User: The target is a universal stress protein from Aciditerrimonas ferrireducens, and the binder is an antibody Fv.

Target: MFDRVVVGTDGSERARRAVDLAAEVARRFGAALELVTVVPERDAIGVVGASVAVADPTGSTALRKAAALEALEALAKELSGLEVRCHVESGSAAEGILKVAEAVGADCIVVGNRGMTGARRVLGSVPATVAHHAPCHVLVAKTDSD

Starting design: VH: EVQLEQSGAELMKPGASVKISCKATGYTLKPGPVEWIKQRPGHSLEWIGEIIPFLDSKYYNEKVKGKVTFTADASSNTAYMQLSSLTSEDSAVYYCARSIRNQNYWGQGTTLTVSS VL: DIELTQSPATLSVTPGDSVSLSCRASQSIGRALHWYQQKSHESPRLLIKYTDRRLSGIPSRFSGSGSGTDFTLSINSVETEDFGVYFCQQYHHQSYTFGGGTKLDIK

Predicted starting complex, target first:
């Protein structure tokens, strides 16, 4: 039924529960697992120029992406018996997950039932946005503690 | 019907660089990784790496780090593999391949001969 | 790197025979193993993914089994178009390697 499963993770324990569910689904179907971390774009450092892209002059997004990739690769090594790929995107979490899902030809996206912490886009909005716009099946993982 | 068409055979000198292309054609072109495989005469297959064109994501076998560069042109459905600093060890047939759902597609292969 | 050892190196059979081809991994790879066929002067073709999942269009006489370190490709009643070289491939932990191949020859 499934050949490619995408799952988003921010490294939190809640996201790990979604990853573990996605891995089990992938094992059951013999599917590839596509791990996605989306790092936020930073706002410009004091609005000083005409372009927000220029406002990341130190490459801090690149450093965050490299750190995220290292974390994903460590997680992938813990997931035995699977074909695993690691993807790091920047921007909105839902958009990054959907972009990877489209690009790899995913037939299942796994998301947690709660969003990431922090900005307003993480308060339940990520699973809702993904479910609304997904090009494929969406599995919402129960990640609640207690 | 999806087909993978590779560029033609190459005869190269040591130290040169070469770029091999892999163009996908067909009614239904689906996203997904483009994989590259090497086969020397009398040897098994060797995975070189892969590129995901729409993400421009690239994964290389550690053995080819620094030797191989992948690029892609998603608008023409063409992936490229460049080999640099050629040696006789690079003489082989090179394949591109794609797995899309429960289907597997291979290019016809590109023969590279590196001769002093 | 995970090493795959295929045996036998060559297997000579008559059409109609049933055969089993072995692939052994140097360490456990779970079920992360593919089987490929390559006929003379042709590109490889994926037959079976994830130990036992036949691709579309692959005849049912091909089947795969195993887990961990020991894997088998079985061909029930070999046909003339089945002669060629068979490769196993592992993809455990994003470490992709192929076995040395088993040549299936006509006796």
């Amino acid at each position: 039924m499934f050949d490619r499963v995408v799952v988003g993770t921010d490294g939190s324990e809640r996201a790990r529960r979604a990853v573990d569910l996605a891995a089990e689904v992938a094992r059951r179907f013999g599917a590839a697992l596509e791990l996605v971390t989306v790092v936020p774009e930073r706002d410009a450092i004091g609005v000083v120029g005409a372009s927000v892209a220029v406002a990341d002059p130190t490459g801090s997004t690149a450093l965050r992406k490299a750190a995220a990739l290292e974390a994903l690769e460590a997680l992938a090594k813990e997931l035995s018996g699977l074909e695993v790929r690691c993807h790091v995107e920047s921007g909105s979490a839902a958009e990054g997950i959907l972009k990877v899902a489209e690009a790899v030809g995913a037939d299942c996206i796994v998301v947690g039932n709660r969003g990431m912490t922090g900005a307003r886009r993480v308060l339940g909005s990520v699973p809702a946005t993904v479910a609304h716009h997904a090009p494929c099946h969406v599995l919402v993982a129960k990640t609640d503690s207690d | 019907e999806v087909q993978l068409e590779q560029s033609g055979a190459e005869l190269m000198k040591p130290g040169a660089s070469v770029k091999i292309s892999c163009k996908a054609t067909g009614y239904t072109l689906k996203p997904g990784p483009v994989e590259w495989i090497k086969q020397r005469p009398g040897h098994s297959l060797e995975w070189i790496g892969e590129i995901i064109p729409f993400l421009d994501s690239k994964y290389y076998n550690e053995k080819v780090k620094g030797k191989v560069t992948f690029t892609a042109d998603a608008s023409s459905n063409t992936a490229y593999m460049q080999l640099s600093s050629l040696t006789s060890e690079d003489s082989a047939v090179y394949y591109c391949a794609r797995s899309i759902r429960n289907q597997n597609y291979w290019g016809q292969g590109t023969t590279l001969t590196v001769s002093s | 790197d995970i090493e795959l050892t295929q045996s036998p190196a060559t297997l000579s059979v008559t059409p109609g025979d049933s055969v089993s081809l072995s692939c052994r991994a140097s360490q456990s790879i779970g079920r992360a193993l593919h089987w490929y066929q390559q006929k003379s002067h042709e590109s490889p073709r994926l037959l079976i993914k994830y130990t036992d999942r036949r691709l579309s269009g692959i005849p049912s006489r091909f089947s795969g089994s195993g887990s961990g370190t020991d894997f088998t490709l079985s061909i029930n009643s070999v046909e003339t178009e089945d002669f060629g070289v068979y490769f196993c491939q592992q993809y455990h932990h994003q470490s992709y390697t192929f076995g040395g191949g088993t040549k299936l020859d006509i006796k």

How does it sit?

Expert: Numbering runs sequentially along each chain, with HC and LC marking the binder's heavy and light chains. HC P31, I52, F54 and L55 rest against the target helix carrying K99 to V104. HC P33 lies on target strand residues R4 and R85, and HC E50 forms a salt bridge with R85. The LC's third loop covers the target from K77 to V84. All structures and outcomes here are computed, not measured.

User: What does HC I52L/LC A32G do?

Expert: It ranks far worse than the start. In CDR-H2, I52 fits against target A103 and V104, while LC A32 touches target G81. Leucine moves the branch point and glycine removes a methyl, so either may spoil a close fit, but the variant has no reliable pose to examine.

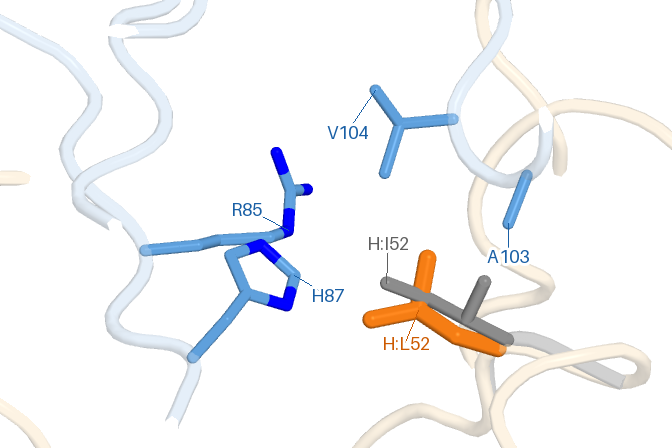
HC I52L near target R85, H87, A103 and V104, with old side chains gray, new ones orange and target residues blue. Throughout, dashed lines are the polar contacts of just the one model drawn; the text follows the consensus of the predictions, so the two can differ.

User: And HC P33W/L55D?

Expert: Predicted affinity falls sharply, and the model cannot place the binder with confidence. L55 covers target K99, V100 and A103, a largely nonpolar surface that probably suits aspartate poorly. Tryptophan could also crowd target R4 and R85, where the compact proline sits.

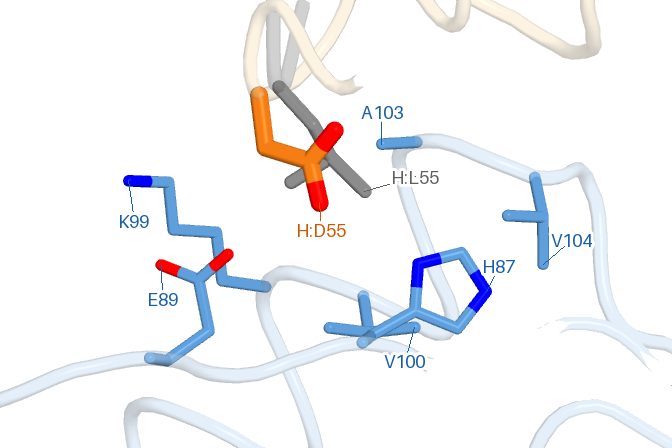
HC L55D, laid onto the earlier pose, near target K99, V100 and A103.

User: What about HC G32D/E35R with LC Y96F?

Expert: This step scores below the parent sequence. R35 turns a repulsion with target E83 into a salt bridge, but brings positive charge close to target R4 and R85. D32 loses glycine's backbone hydrogen bond to target A103, and F96 gives up a faint contact with E83. These costs may outweigh the new pairing.

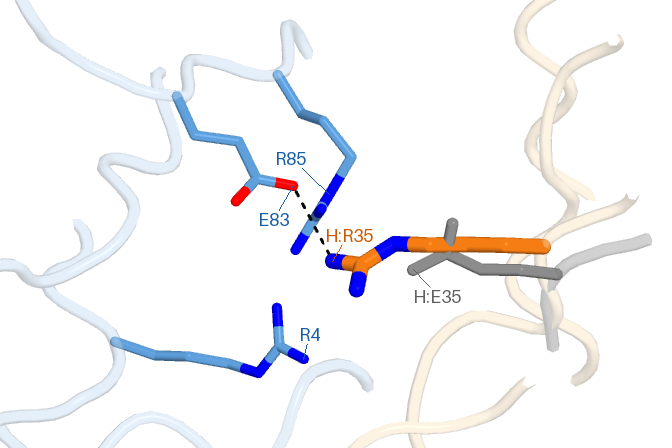
HC E35R among target R4, E83 and R85.

User: How does HC G32L/S99Q fare?

Expert: Computed binding is about level, and the parent sequence stays. L32 only grazes target E102 to G105, and the backbone hydrogen bonds from HC 32 to target A103 and HC 99 to target R4 disappear. HC P33 shifts from R4 toward V104. Why these losses cost so little is unclear.

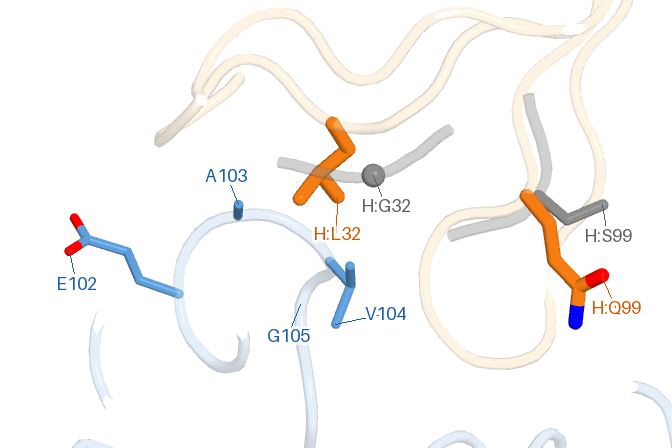
HC G32L/S99Q with target E102, A103, V104 and G105.

User: HC P31R with LC H93N?

Expert: The pair ranks better and becomes the parent sequence. In CDR-H1, R31 keeps proline's contact with target A103 and adds a salt bridge to E102 on that helix. N93 loses histidine's packing and hydrogen bond at target K77. The salt bridge is a plausible source of the gain, though neither edit is tested alone.

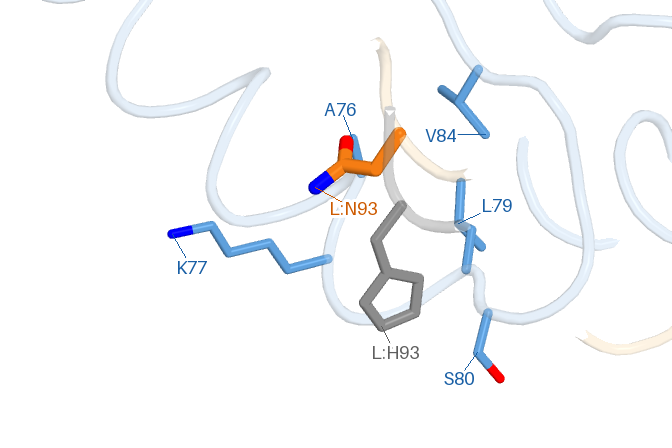
LC H93N near target A76, K77, S80 and V84.

User: What happens with HC L55F/S99T?

Expert: Computed binding goes down steeply, with no dependable pose. A rigid ring may not fit where leucine meets target K99, V100 and A103. S99 only brushes target R4, but threonine's extra branch could disturb CDR-H3.

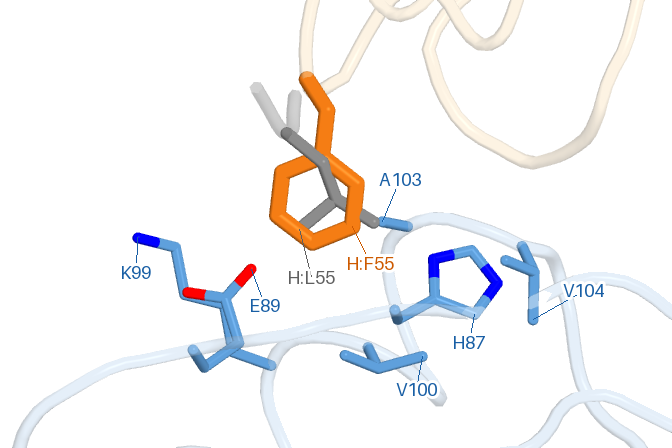
HC L55F near target K99, V100, A103 and V104.

User: And HC R101Y with LC R53T/Y91G?

Expert: It scores far below the parent sequence. The edits remove the salt bridges from HC R101 to target D107 and from LC R53 to target D3, plus the LC Y91 ring that lies on target E83. With no trustworthy pose, the losses cannot be weighed separately.

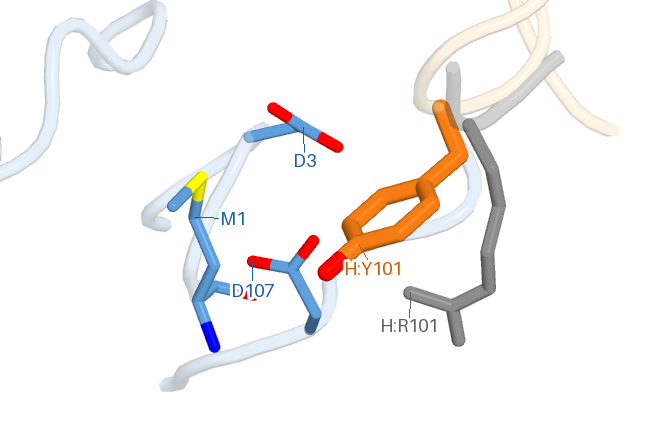
HC R101Y, laid onto the earlier pose, near target M1, D3 and D107.

User: What does HC F54Y with LC Y91W give?

Expert: Predicted affinity rises, and both edits carry forward. F54 only skims target A103, whereas Y54 lies against K99, E102 and A103. In CDR-L3, W91 keeps the contact with target E83, extends to R85 and hydrogen bonds to the V84 backbone. Its larger ring and NH donor seem well suited to this strand, though the credit may be shared.

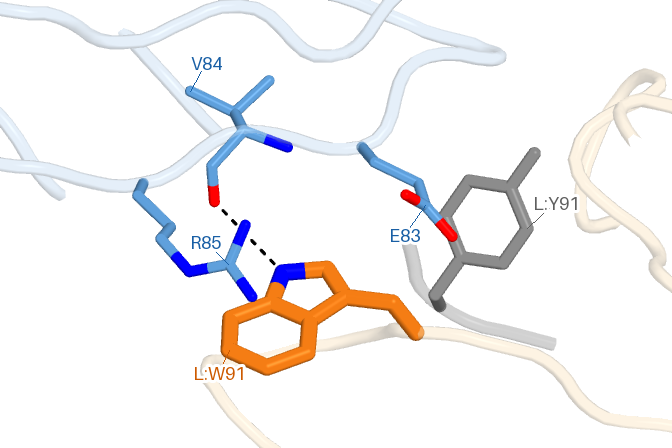
LC Y91W with target E83, V84 and R85.

User: How about HC Y54R/S57K/Y59A?

Expert: This scores above the parent sequence and replaces it. R54 stays against target E102 and A103 and forms a salt bridge with E102. S57 has no lasting contact, but the longer K57 reaches the target strand, hydrogen bonding to H87 and the C86 backbone. Y59 has already lost its hold on those residues, so trimming it probably costs little.

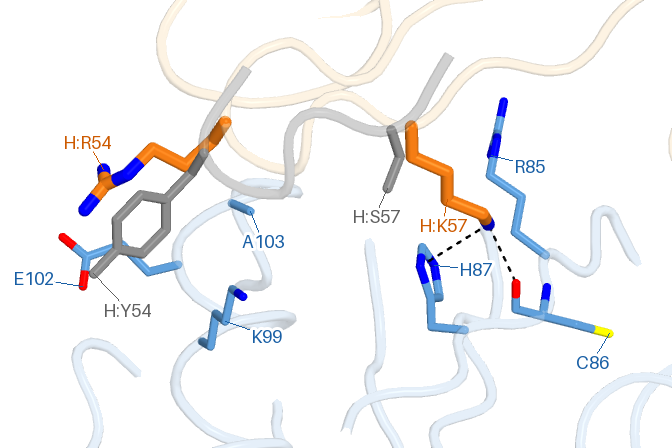
HC Y54R/S57K with target C86, H87, E102 and A103.

User: HC P33G with LC W91Y/N93R?

Expert: That is expected to hurt badly. Y91 keeps only target E83, losing tryptophan's contacts with V84 and R85. G33 lets go of target R4, and neighboring HC G32 loses its hydrogen bond to A103, perhaps because the loop loosens without proline. R93, like asparagine, hardly reaches target K77.

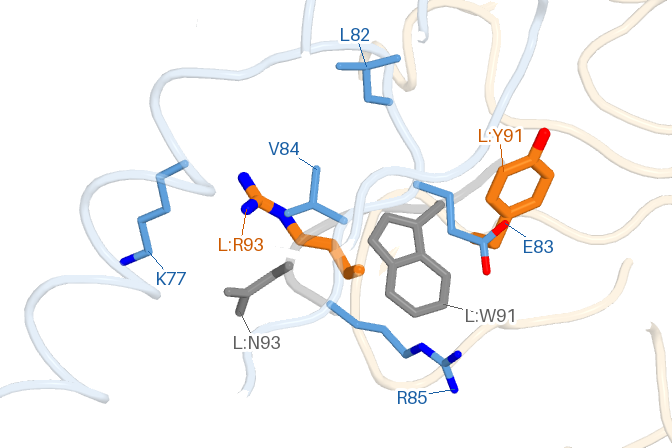
LC W91Y/N93R near target K77, E83, V84 and R85.

User: What about HC E50Q/I52F?

Expert: Computed binding goes down. Neutral Q50 loses the salt bridge to target R85, and the one HC E35 now makes to R85 goes too. F52 touches R85 and V104 but leaves target A103. Lost charge pairing and added bulk are both plausible causes.

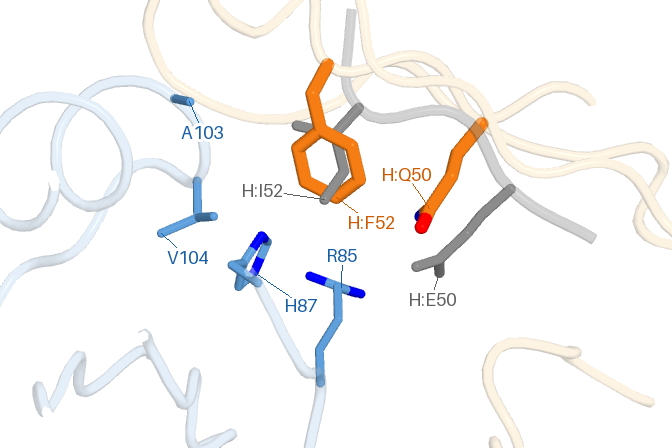
HC E50Q/I52F near target R85, H87, A103 and V104.

User: And HC P33E/R54Y?

Expert: It ranks worse than the parent sequence. E33 gains salt bridges to target R4 and R85, but HC E35 loses its own to R85, so the acids may be competing. Y54 still lies along the helix but cannot pair its charge with target E102 as arginine does.

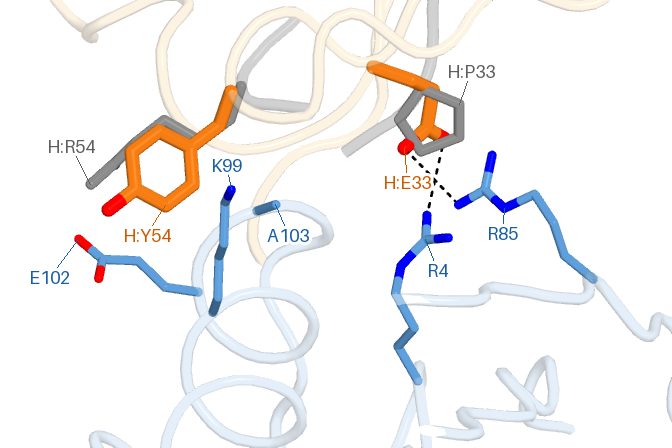
HC P33E/R54Y with target R4, R85, K99, E102 and A103.

User: What does HC I52G with LC R53S/Y96L do?

Expert: Predicted affinity falls a long way, and the pose becomes uncertain. Glycine removes the side chain covering target A103 and V104. R53 hydrogen bonds to the target F29 backbone, which serine may not reach, and leucine cannot reproduce the hydrogen bonds Y96 now makes to target E83 and R85.

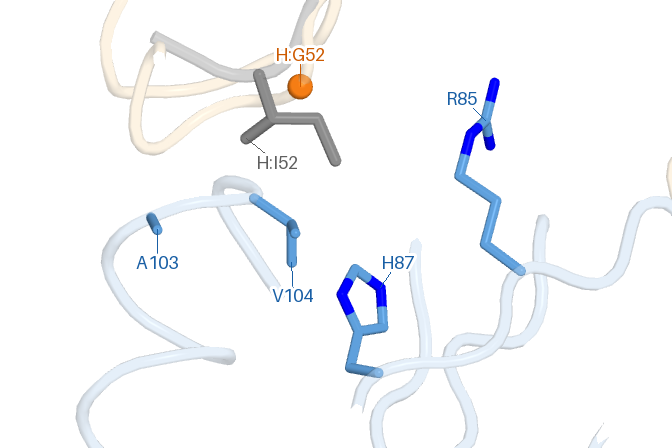
HC I52G, laid onto the earlier pose, near target A103 and V104.

User: HC I52V with LC Y50F?

Expert: The pair scores below the parent sequence. Valine, one carbon shorter, keeps target A103 but loses V104. In CDR-L2, F50 rests on target G30 just as tyrosine does. The lost V104 contact is the likelier cause, though the missing hydroxyl could contribute.

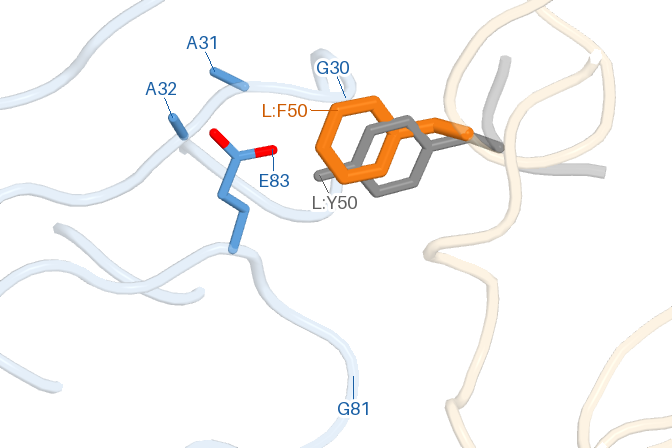
LC Y50F near target G30, A31 and G81.

User: Which design comes out best, and what does this target want?

Expert: The best carries HC P31R/F54R/S57K/Y59A and LC Y91W/H93N. It ranks far better than the start, with a confidently predicted interface.

Final design: VH: EVQLEQSGAELMKPGASVKISCKATGYTLKRGPVEWIKQRPGHSLEWIGEIIPRLDKKAYNEKVKGKVTFTADASSNTAYMQLSSLTSEDSAVYYCARSIRNQNYWGQGTTLTVSS VL: DIELTQSPATLSVTPGDSVSLSCRASQSIGRALHWYQQKSHESPRLLIKYTDRRLSGIPSRFSGSGSGTDFTLSINSVETEDFGVYFCQQWHNQSYTFGGGTKLDIK

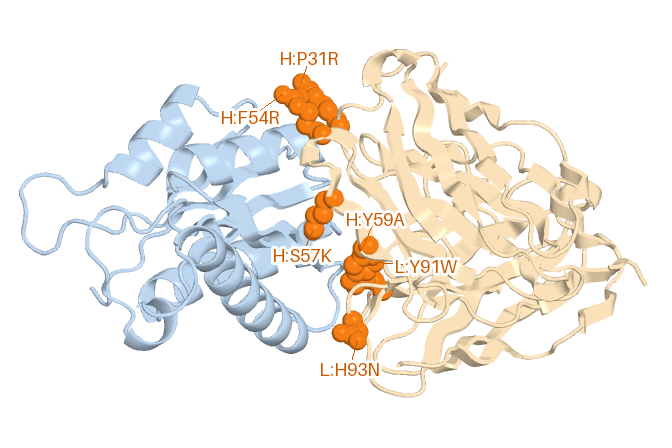
The final complex, with the target pale blue, the binder pale orange and side chains that differ from the start as orange spheres.

On the target helix, the predictions favor isoleucine at HC 52 and leucine at HC 55 for the nonpolar patch around A103, with arginine at HC 54 for E102. HC R31 ends up against target G105, without its earlier salt bridge.

Along the target strands, they favor glutamates at HC 35 and 50 for R85, proline at HC 33 against R4, and a long hydrogen bond donor such as lysine at HC 57 for C86 and H87. LC W91 and Y96 supply rings and hydrogen bonds across target E83 to R85, while LC R53 holds the target F29 backbone.

They disfavor reshaping HC 52, putting an acid or a ring at HC 55, shrinking LC 91 and removing the acids facing R85. Since edits always come in groups, these preferences are inferences about each position.